Q: The target is a right-handed parallel beta-helix repeat-containing protein from an unclassified Haladaptatus.

Target sequence, possibly a single domain: MISSPGTYHITQDIQGGQLAKSCITINASHVTLNGRDHIIIGRGVTDSTAILIQNRMGITDVSVNSVRIRRWNRGVHIVNASQVTVQNVDAWLNAEGVTVWNSSEIKIVGGRLTRNLIGLVVDDSSSQIAVSKAHIEQNQINVDWAYNRSETKTTSNS

Starting minibinder: MKNKKSKEEKKDLLELLEIVEEYFKEILSEIKNYKDKEMKYYSKRFDKIYDIYYKLILKLLKAD

In silico complex, binder last:
Amino acid sequence: MISSPGTYHITQDIQGGQLAKSCITINASHVTLNGRDHIIIGRGVTDSTAILIQNRMGITDVSVNSVRIRRWNRGVHIVNASQVTVQNVDAWLNAEGVTVWNSSEIKIVGGRLTRNLIGLVVDDSSSQIAVSKAHIEQNQINVDWAYNRSETKTTSNS
Amino acid sequence: MKNKKSKEEKKDLLELLEIVEEYFKEILSEIKNYKDKEMKYYSKRFDKIYDIYYKLILKLLKAD
């Protein structure tokens, strides 16, 4: 658990346990997690998360960099947070690659969210979600906006 | 035509199906344990995952 500001490094590949709920939990503001291209491999256990960014009081200014994530229910799960950057993260064969819940000012920069059930999930209480230079493709659903505030409009322009 | 690409694609589809099973378990557990005010959200989630499951089965049959 990362519970104080600072820069933290993943120094070796991580294999999740059979009962893992979350592998890495960030519950402090002003945290940089540098994955150093290491892989975090789960077992696909129900309700499992590789990297959880959550604090009941809210979190701001968190960066998750250069990490590879496979076989979790949620790869990166961002909850009640603001000013979070997910940079050069590769997530594949997870149920959800990156999940944004009740958060704002979220940047997904570079990296690849591919071959998940859902690449990126954003709930309808989140806002200011920016994706740049990231490959979110070849998922069963690439981006799922859990609810759009407006009703879906059907257009036939093809 | 070589079967190498089809064999690799089938392996990925089977792993995705295992992932769907675990995802369904999460959703069903949430439904059983939560109060009514979240039921609409989980019901829609279940429908989406069921659609994914259906499409994966169709892809698996075509990769035969």
């Amino acid at each position: 658990m990362i519970s104080s500001p600072g820069t933290y490094h993943i120094t070796q590949d991580i294999q999740g346990g059979q009962l893992a709920k979350s592998c890495i939990t960030i519950n402090a503001s002003h945290v940089t997690l540098n994955g150093r291209d290491h892989i975090i491999i789960g077992r696909g256990v129900t309700d499992s998360t590789a990297i959880l960014i959550q604090n009941r009081m809210g979190i701001t200014d968190v960066s998750v960099n250069s990490v590879r994530i496979r076989r979790w229910n949620r790869g990166v799960h961002i909850v009640n947070a603001s000013q979070v950057t997910v940079q050069n993260v590769d997530a594949w064969l997870n149920a959800e690659g990156v999940t944004v819940w009740n958060s704002s000012e979220i940047k997904i920069v570079g990296g690849r969210l591919t071959r998940n059930l859902i690449g990126l999930v954003v709930d309808d209480s989140s806002s200011q979600i920016a994706v740049s230079k990231a490959h979110i493709e070849q998922n069963q659903i690439n981006v799922d906006w859990a609810y759009n505030r407006s009703e879906t409009k059907t257009t036939s322009n093809s | 035509m070589k079967n190498k690409k089809s064999k690799e694609e089938k392996k990925d589809l089977l792993e995705l199906l295992e992932i769907v099973e675990e995802y369904f378990k999460e959703i069903l557990s949430e439904i059983k344990n939560y109060k009514d005010k979240e039921m609409k959200y989980y019901s829609k989630r279940f429908d989406k995952i069921y659609d994914i499951y259906y499409k994966l089965i169709l892809k698996l049959l075509k990769a035969d």

A: All structures and outcomes here are computed, with each edit's effect inferred from a predicted interface rather than measured.

Q: In the first round, is the binder variant L16F/E18F/E22W predicted to strengthen or weaken binding?

A: Predicted to weaken it, so the starting design stays the baseline. On the binder's first helix, L16 rests against target L93 and L117, E18 forms a salt bridge with target R71, and E22 hydrogen-bonds to target T46. The variant has no reliable placement. Bulky aromatics may fit poorly while sacrificing polar contacts, but no single edit can be blamed.

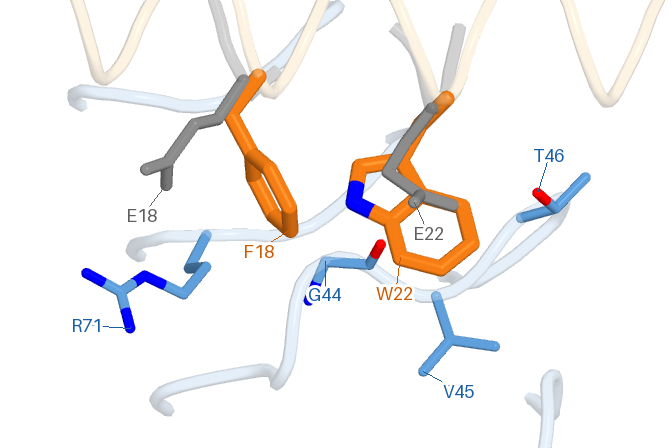
E22W and E18F near target G44, T46 and R71, with old side chains gray, new ones orange and target residues blue. Only one of the repeated predictions is pictured each time, with dashes for its possible hydrogen bonds; the text counts only contacts that most of the models share.

Q: Is V20Y/Y23L/K59N a gain or a loss for binding?

A: Seemingly neither; the prediction is a wash and the baseline stands. Binder Y20 touches target L117 as valine does, and N59, on the second helix, keeps the hydrogen bond to target Q140. Binder L23 still lies against target A95 and L117 but gives up tyrosine's hydrogen bond to target E96. Hydrophobic contact may be enough there, at least alongside these other edits.

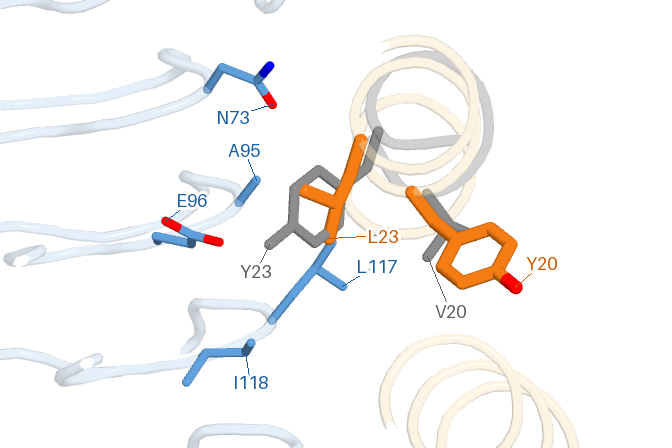
Y23L and V20Y beside target A95, E96 and L117.

Q: What does V20E/K40N/K44E do to binding?

A: It weakens predicted binding and is dropped. In the baseline, V20 meets target L117, while K44 leans on target Y147 and K40 only grazes it. The variant's position is uncertain, but a carboxylate facing a hydrophobic leucine is a plausible cost.

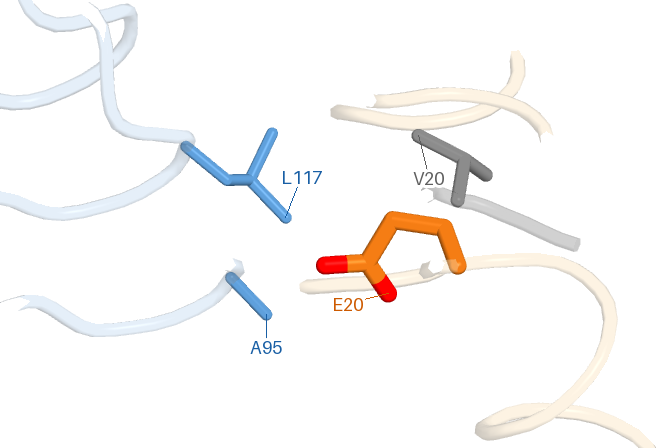
V20E with target A95 and L117.

Q: Characterise the binding outcome of I19M/R45M.

A: Unchanged binding is predicted, so neither edit is kept. Methionine at binder position 19 retains target R71 and L117 but trades target L93 and A95 for G44 and N94. On the second helix, R45M exchanges a salt bridge with target E96 for nonpolar contact with target I118. The edits may each be neutral, or they may cancel.

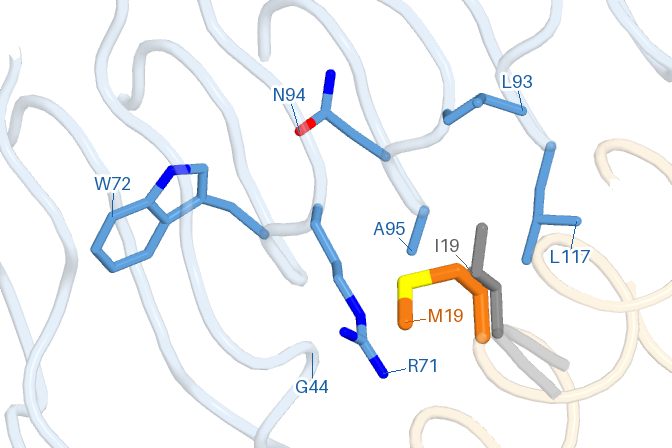
I19M among target G44, R71, L93, N94, A95 and L117.

Q: Is Y23R/L56A predicted to strengthen or weaken binding?

A: Predicted to weaken it, leaving the baseline in place. Binder Y23 covers target A95 and L117 and hydrogen-bonds to target E96, while binder L56 sits against target Q140. No dependable arrangement emerges for the variant. Arginine may be a poor substitute for a ring on this partly nonpolar patch, and alanine may be too short to replace leucine.

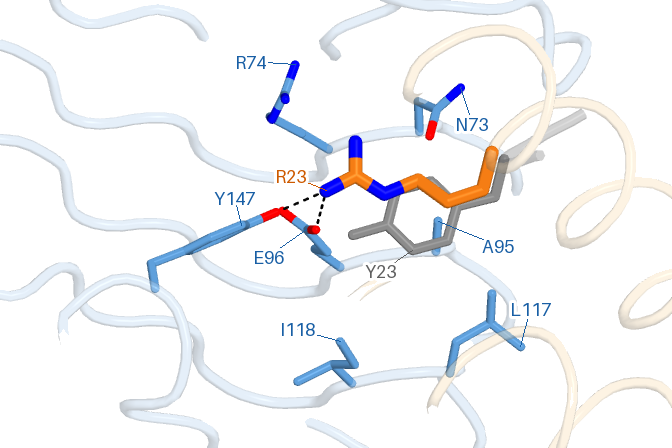
Y23R near target R74, A95, E96 and L117.

Q: Is Y42W/R45M a gain or a loss, in your view?

A: A large predicted gain, and this becomes the baseline. Binder Y42, on the second helix, has no steady partner, whereas W42 reaches target W101. Neighbouring binder Y41 also gains a hydrogen bond to that tryptophan. M45 again swaps the salt bridge with target E96 for contact with target I118.

The larger ring and the methionine plausibly cover more hydrophobic surface. Since R45M brings no net gain alongside I19M, the tryptophan or the pairing may be what matters, but Y42W is not tested alone.

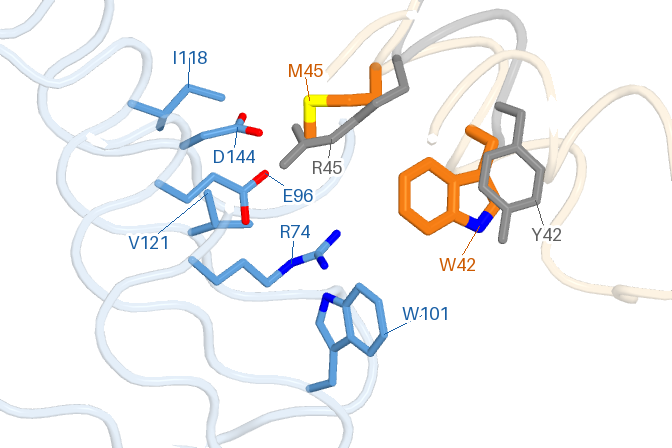
R45M and Y42W with target E96, W101 and I118.

Q: What does E26S/K48F do to binding?

A: It greatly weakens predicted binding, and the baseline holds. Binder E26 forms a salt bridge with target R74 and hydrogen bonds with target N73 and T46. Binder K48 lies along target I141 and pairs with target D144. The variant cannot be placed with confidence, perhaps because each helix loses a charged anchor.

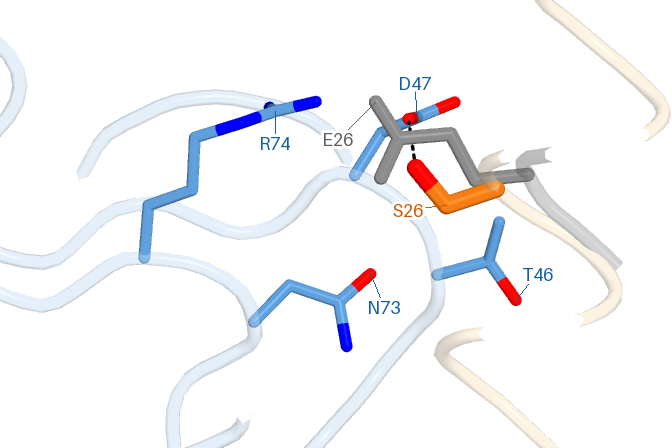
E26S beside target T46, D47, N73 and R74.

Q: Characterise the outcome of Y23S/E26M.

A: Severely impaired binding is predicted, so both edits are discarded. The new contacts are uncertain. Serine is probably too small to replace binder Y23 against target A95 and E96, and methionine cannot reproduce the salt bridge from binder E26 to target R74.

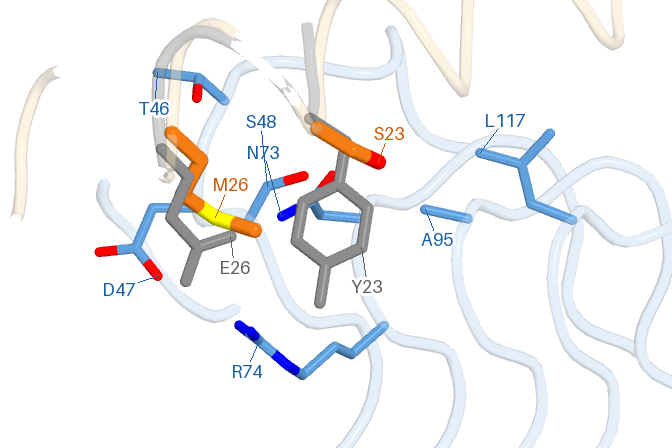
Y23S and E26M laid onto the baseline's pose, near target D47, N73, R74 and A95.

Q: Is E30K/Y50R/K55A predicted to strengthen or weaken binding?

A: Predicted to strengthen it, and all three edits enter the baseline. Binder E30, on the first helix, has no steady contact beforehand, while K30 forms a salt bridge with target D47 despite lying near the positive target R74. Binder positions 50 and 55, on the second helix, make no lasting contact before or after. The new charge pair is the most visible explanation, though it is not isolated.

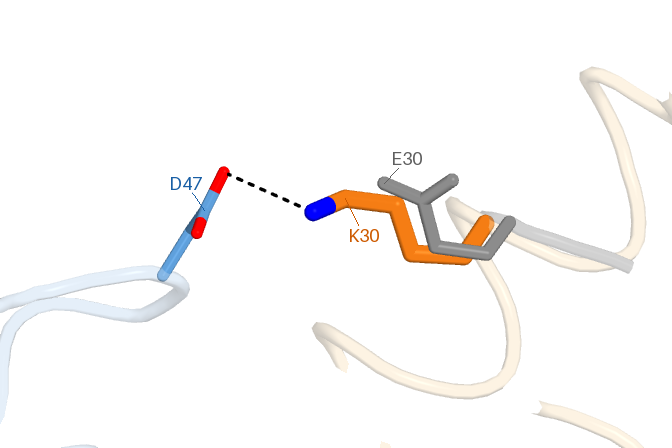
E30K with target D47.

Q: Is E22L/E26R/W42E a gain or a loss?

A: A large predicted loss, so the baseline stays. Binder L22 still touches target G44 but loses the backbone hydrogen bond to target T46. Binder R26 pairs with target D47, yet gives up the bond to target N73 and now faces target R74 with a like charge. Binder E42 loses hold of target W101, and the hydrogen bond from binder Y41 goes too. Any of these could contribute.

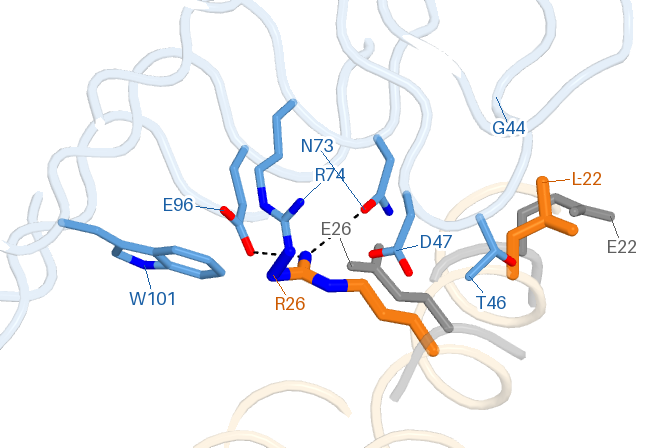
E26R and E22L near target G44, T46, D47, N73 and R74.

Q: What does V20T/Y23E/L28I do to binding?

A: It sharply weakens modelled binding and is not kept. Baseline V20 contacts target L117, baseline Y23 bonds to target E96, and binder L28 has no steady partner. The variant lacks a trustworthy pose, but glutamate could repel target E96, while threonine brings a hydroxyl to a nonpolar contact.

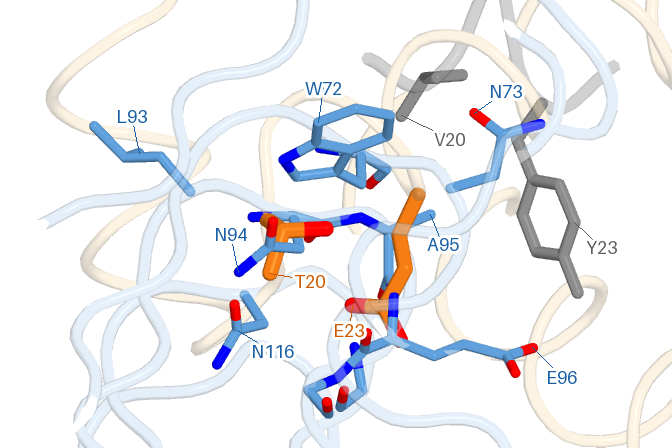
Y23E and V20T laid onto the baseline's pose, near target A95, E96 and I118.

Q: Characterise the binding outcome of Y23Q/L61K.

A: Impaired binding is predicted, and the baseline is unchanged. Binder Q23 keeps contact with target A95 but hydrogen-bonds to target N73 instead of E96. Binder position 61, late in the second helix, has no stable contact either way. A substitute hydrogen bond may not make up for tyrosine's nonpolar bulk, which fits the earlier tolerance of leucine.

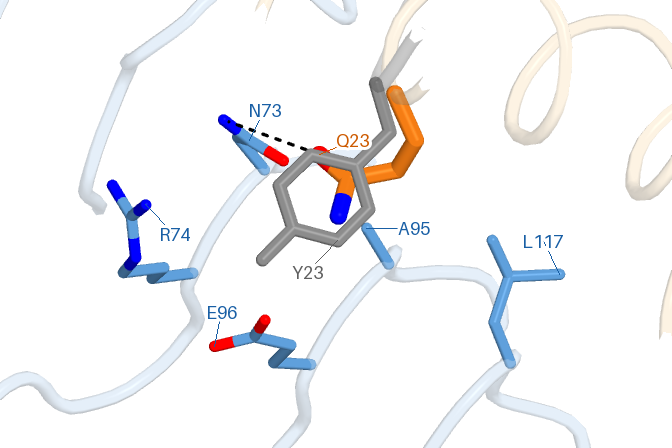
Y23Q beside target N73, A95 and E96.

Q: Is E15Y/E22A predicted to strengthen or weaken binding?

A: Predicted to weaken it greatly, so it is set aside. Binder Y15 lies on target L93 in place of glutamate's salt bridge with target R70. Binder A22 keeps the backbone hydrogen bond to target T46 but leaves target G44, and binder I19 slips off target R71. The added aromatic contact seems insufficient to offset these losses.

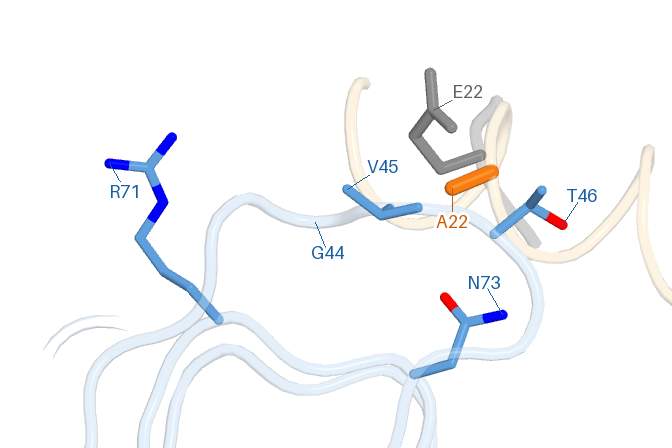
E22A with target G44, T46 and R71.

Q: Is L16V/I19R/I52V a gain or a loss?

A: A heavy predicted loss, and nothing carries forward. Binder L16 sits against target L93 and L117, which the shorter valine only brushes. Binder V52 keeps target Q140 and I141 but no longer reaches L117. Binder R19 gains a hydrogen bond to the backbone of target G44, but loses target A95 and brings positive charge near target R71. Together, the edits probably loosen the hydrophobic centre of the interface.

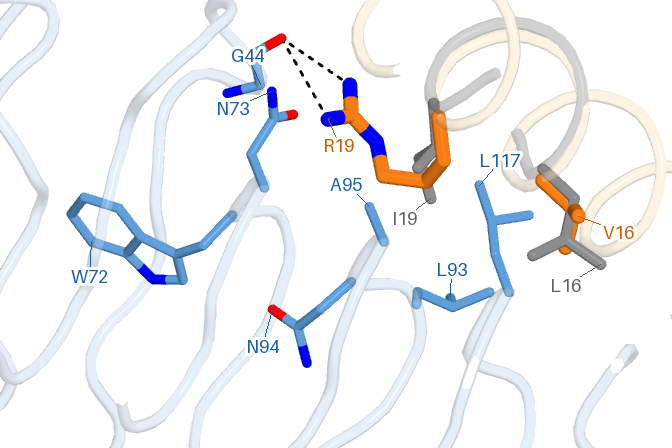
I19R and L16V among target G44, L93, N94, A95 and L117.

Q: What does L16I/Y41I do to binding?

A: It weakens predicted binding by a wide margin, so the baseline remains. Binder I16 keeps target L117 but loses L93, suggesting that side-chain shape matters even at equal size. Binder Y41 both rests on target W101 and hydrogen-bonds to it, whereas isoleucine, with neither ring nor hydroxyl, hardly reaches it. The two effects cannot be separated.

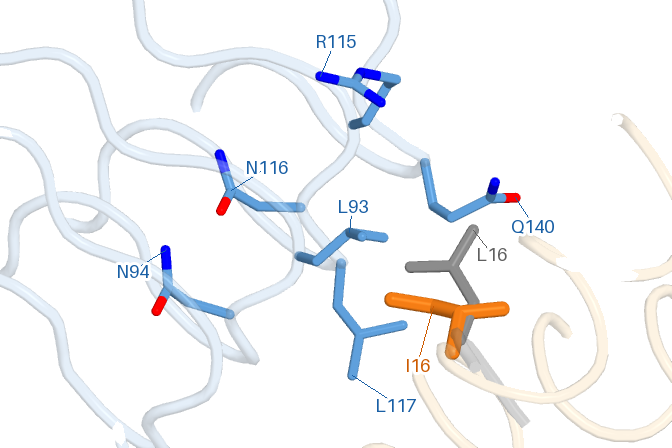
L16I near target L93, N116 and L117.

Q: Characterise the outcome of D36G/K59Q.

A: Improved binding is predicted, and both edits join the baseline. Binder K59 only skims target Q140, while Q59 hydrogen-bonds to it, as suits a pair of amides. Binder position 36 lies in the loop between the helices, without steady target contact in either form. Glycine might help the helices settle, so the credit could belong to either edit. Elsewhere, binder L16 gains contact with target N116.

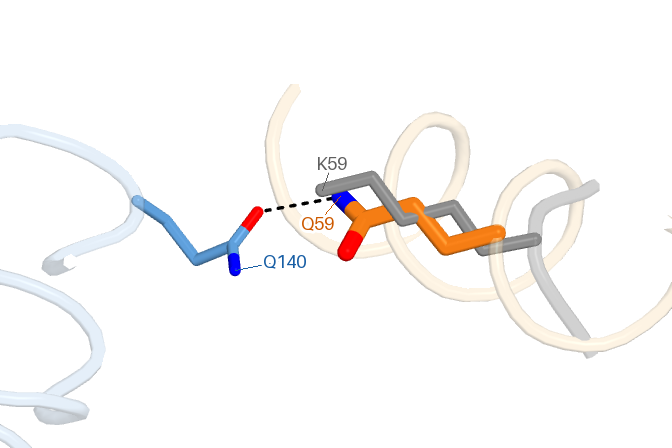
K59Q with target Q140.

Q: Is E15I/E26M predicted to strengthen or weaken binding?

A: Predicted to weaken it, so the baseline stands. Binder I15 touches target R71 and L93 but forfeits the salt bridges with target R70 and R71. Binder M26 makes only glancing contact where glutamate bonds to target N73, R74 and the backbone of D47. These arginine-bearing sites appear to prefer acidic partners to hydrophobic ones.

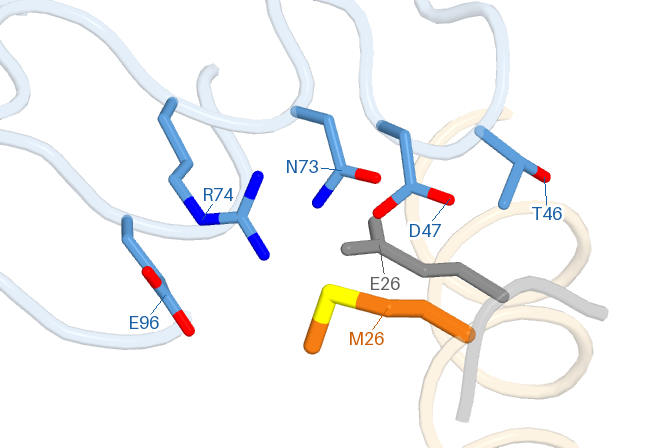
E26M beside target D47, N73 and R74.

Q: Is E15I/E26M/Y53K a gain or a loss?

A: A large predicted loss against the baseline, and it is not adopted. Binder I15 and M26 give up the same polar bonds as in the previous round, so the steeper fall points to Y53K in this background. That second-helix position has no steady target contact as either residue, so its own contacts offer no explanation. The effect may be indirect, since binder K30 loses its salt bridge with target D47 and binder Y41 its hydrogen bond to target W101.

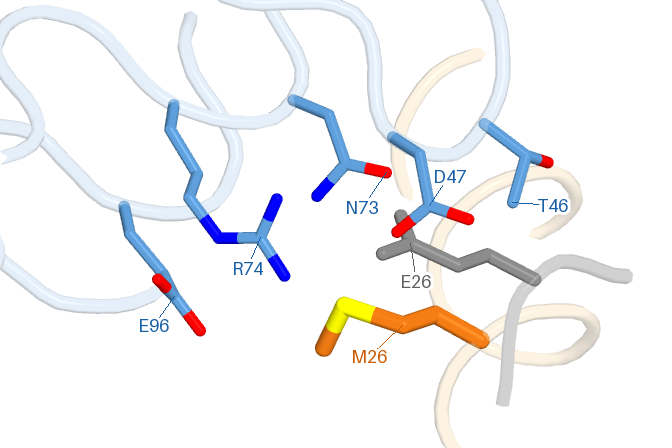
E26M with target T46, D47, N73, R74 and E96.

Q: Which design comes out best overall?

A: The one carrying E30K/D36G/Y42W/R45M/Y50R/K55A/K59Q, which is predicted to bind far better than the start and has a confidently modelled interface.

Final sequence: MKNKKSKEEKKDLLELLEIVEEYFKEILSKIKNYKGKEMKYWSKMFDKIRDIYYALILQLLKAD

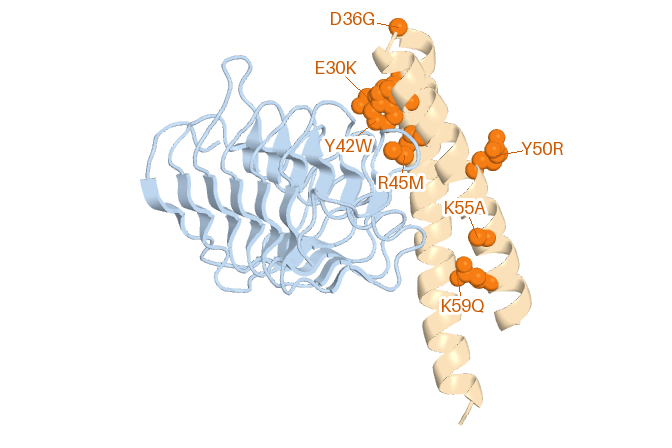
The whole final complex, with the target pale blue, the binder pale orange and side chains that differ from the start as orange spheres.

Q: What does this target want from a binder?

A: The predictions favor a hydrophobic centre with matched polar contacts around it, though grouped edits leave individual preferences as inferences. Binder L16, I19, V20 and I52 together cover the patch around target L93, A95 and L117. Binder position 23 suits tyrosine, with leucine apparently tolerated. Aromatic Y41 and W42 meet target W101, and binder M45 supplies a nonpolar partner for target I118.

Around that centre, the favored binder has acidic E15 facing target R70 and R71, E22 bonding to target T46, and E26 engaging target N73 and R74. Its lysines at 30 and 48 pair with target D47 and D144, and its glutamine at 59 bonds to target Q140.

The predictions disfavor variants that strip those glutamates, reshape binder L16, put charge at binder 19 or 20, make binder 23 small or strongly polar, or remove the aromatics facing target W101. They also favor keeping binder Y53 over lysine, even though it makes no steady contact with the target.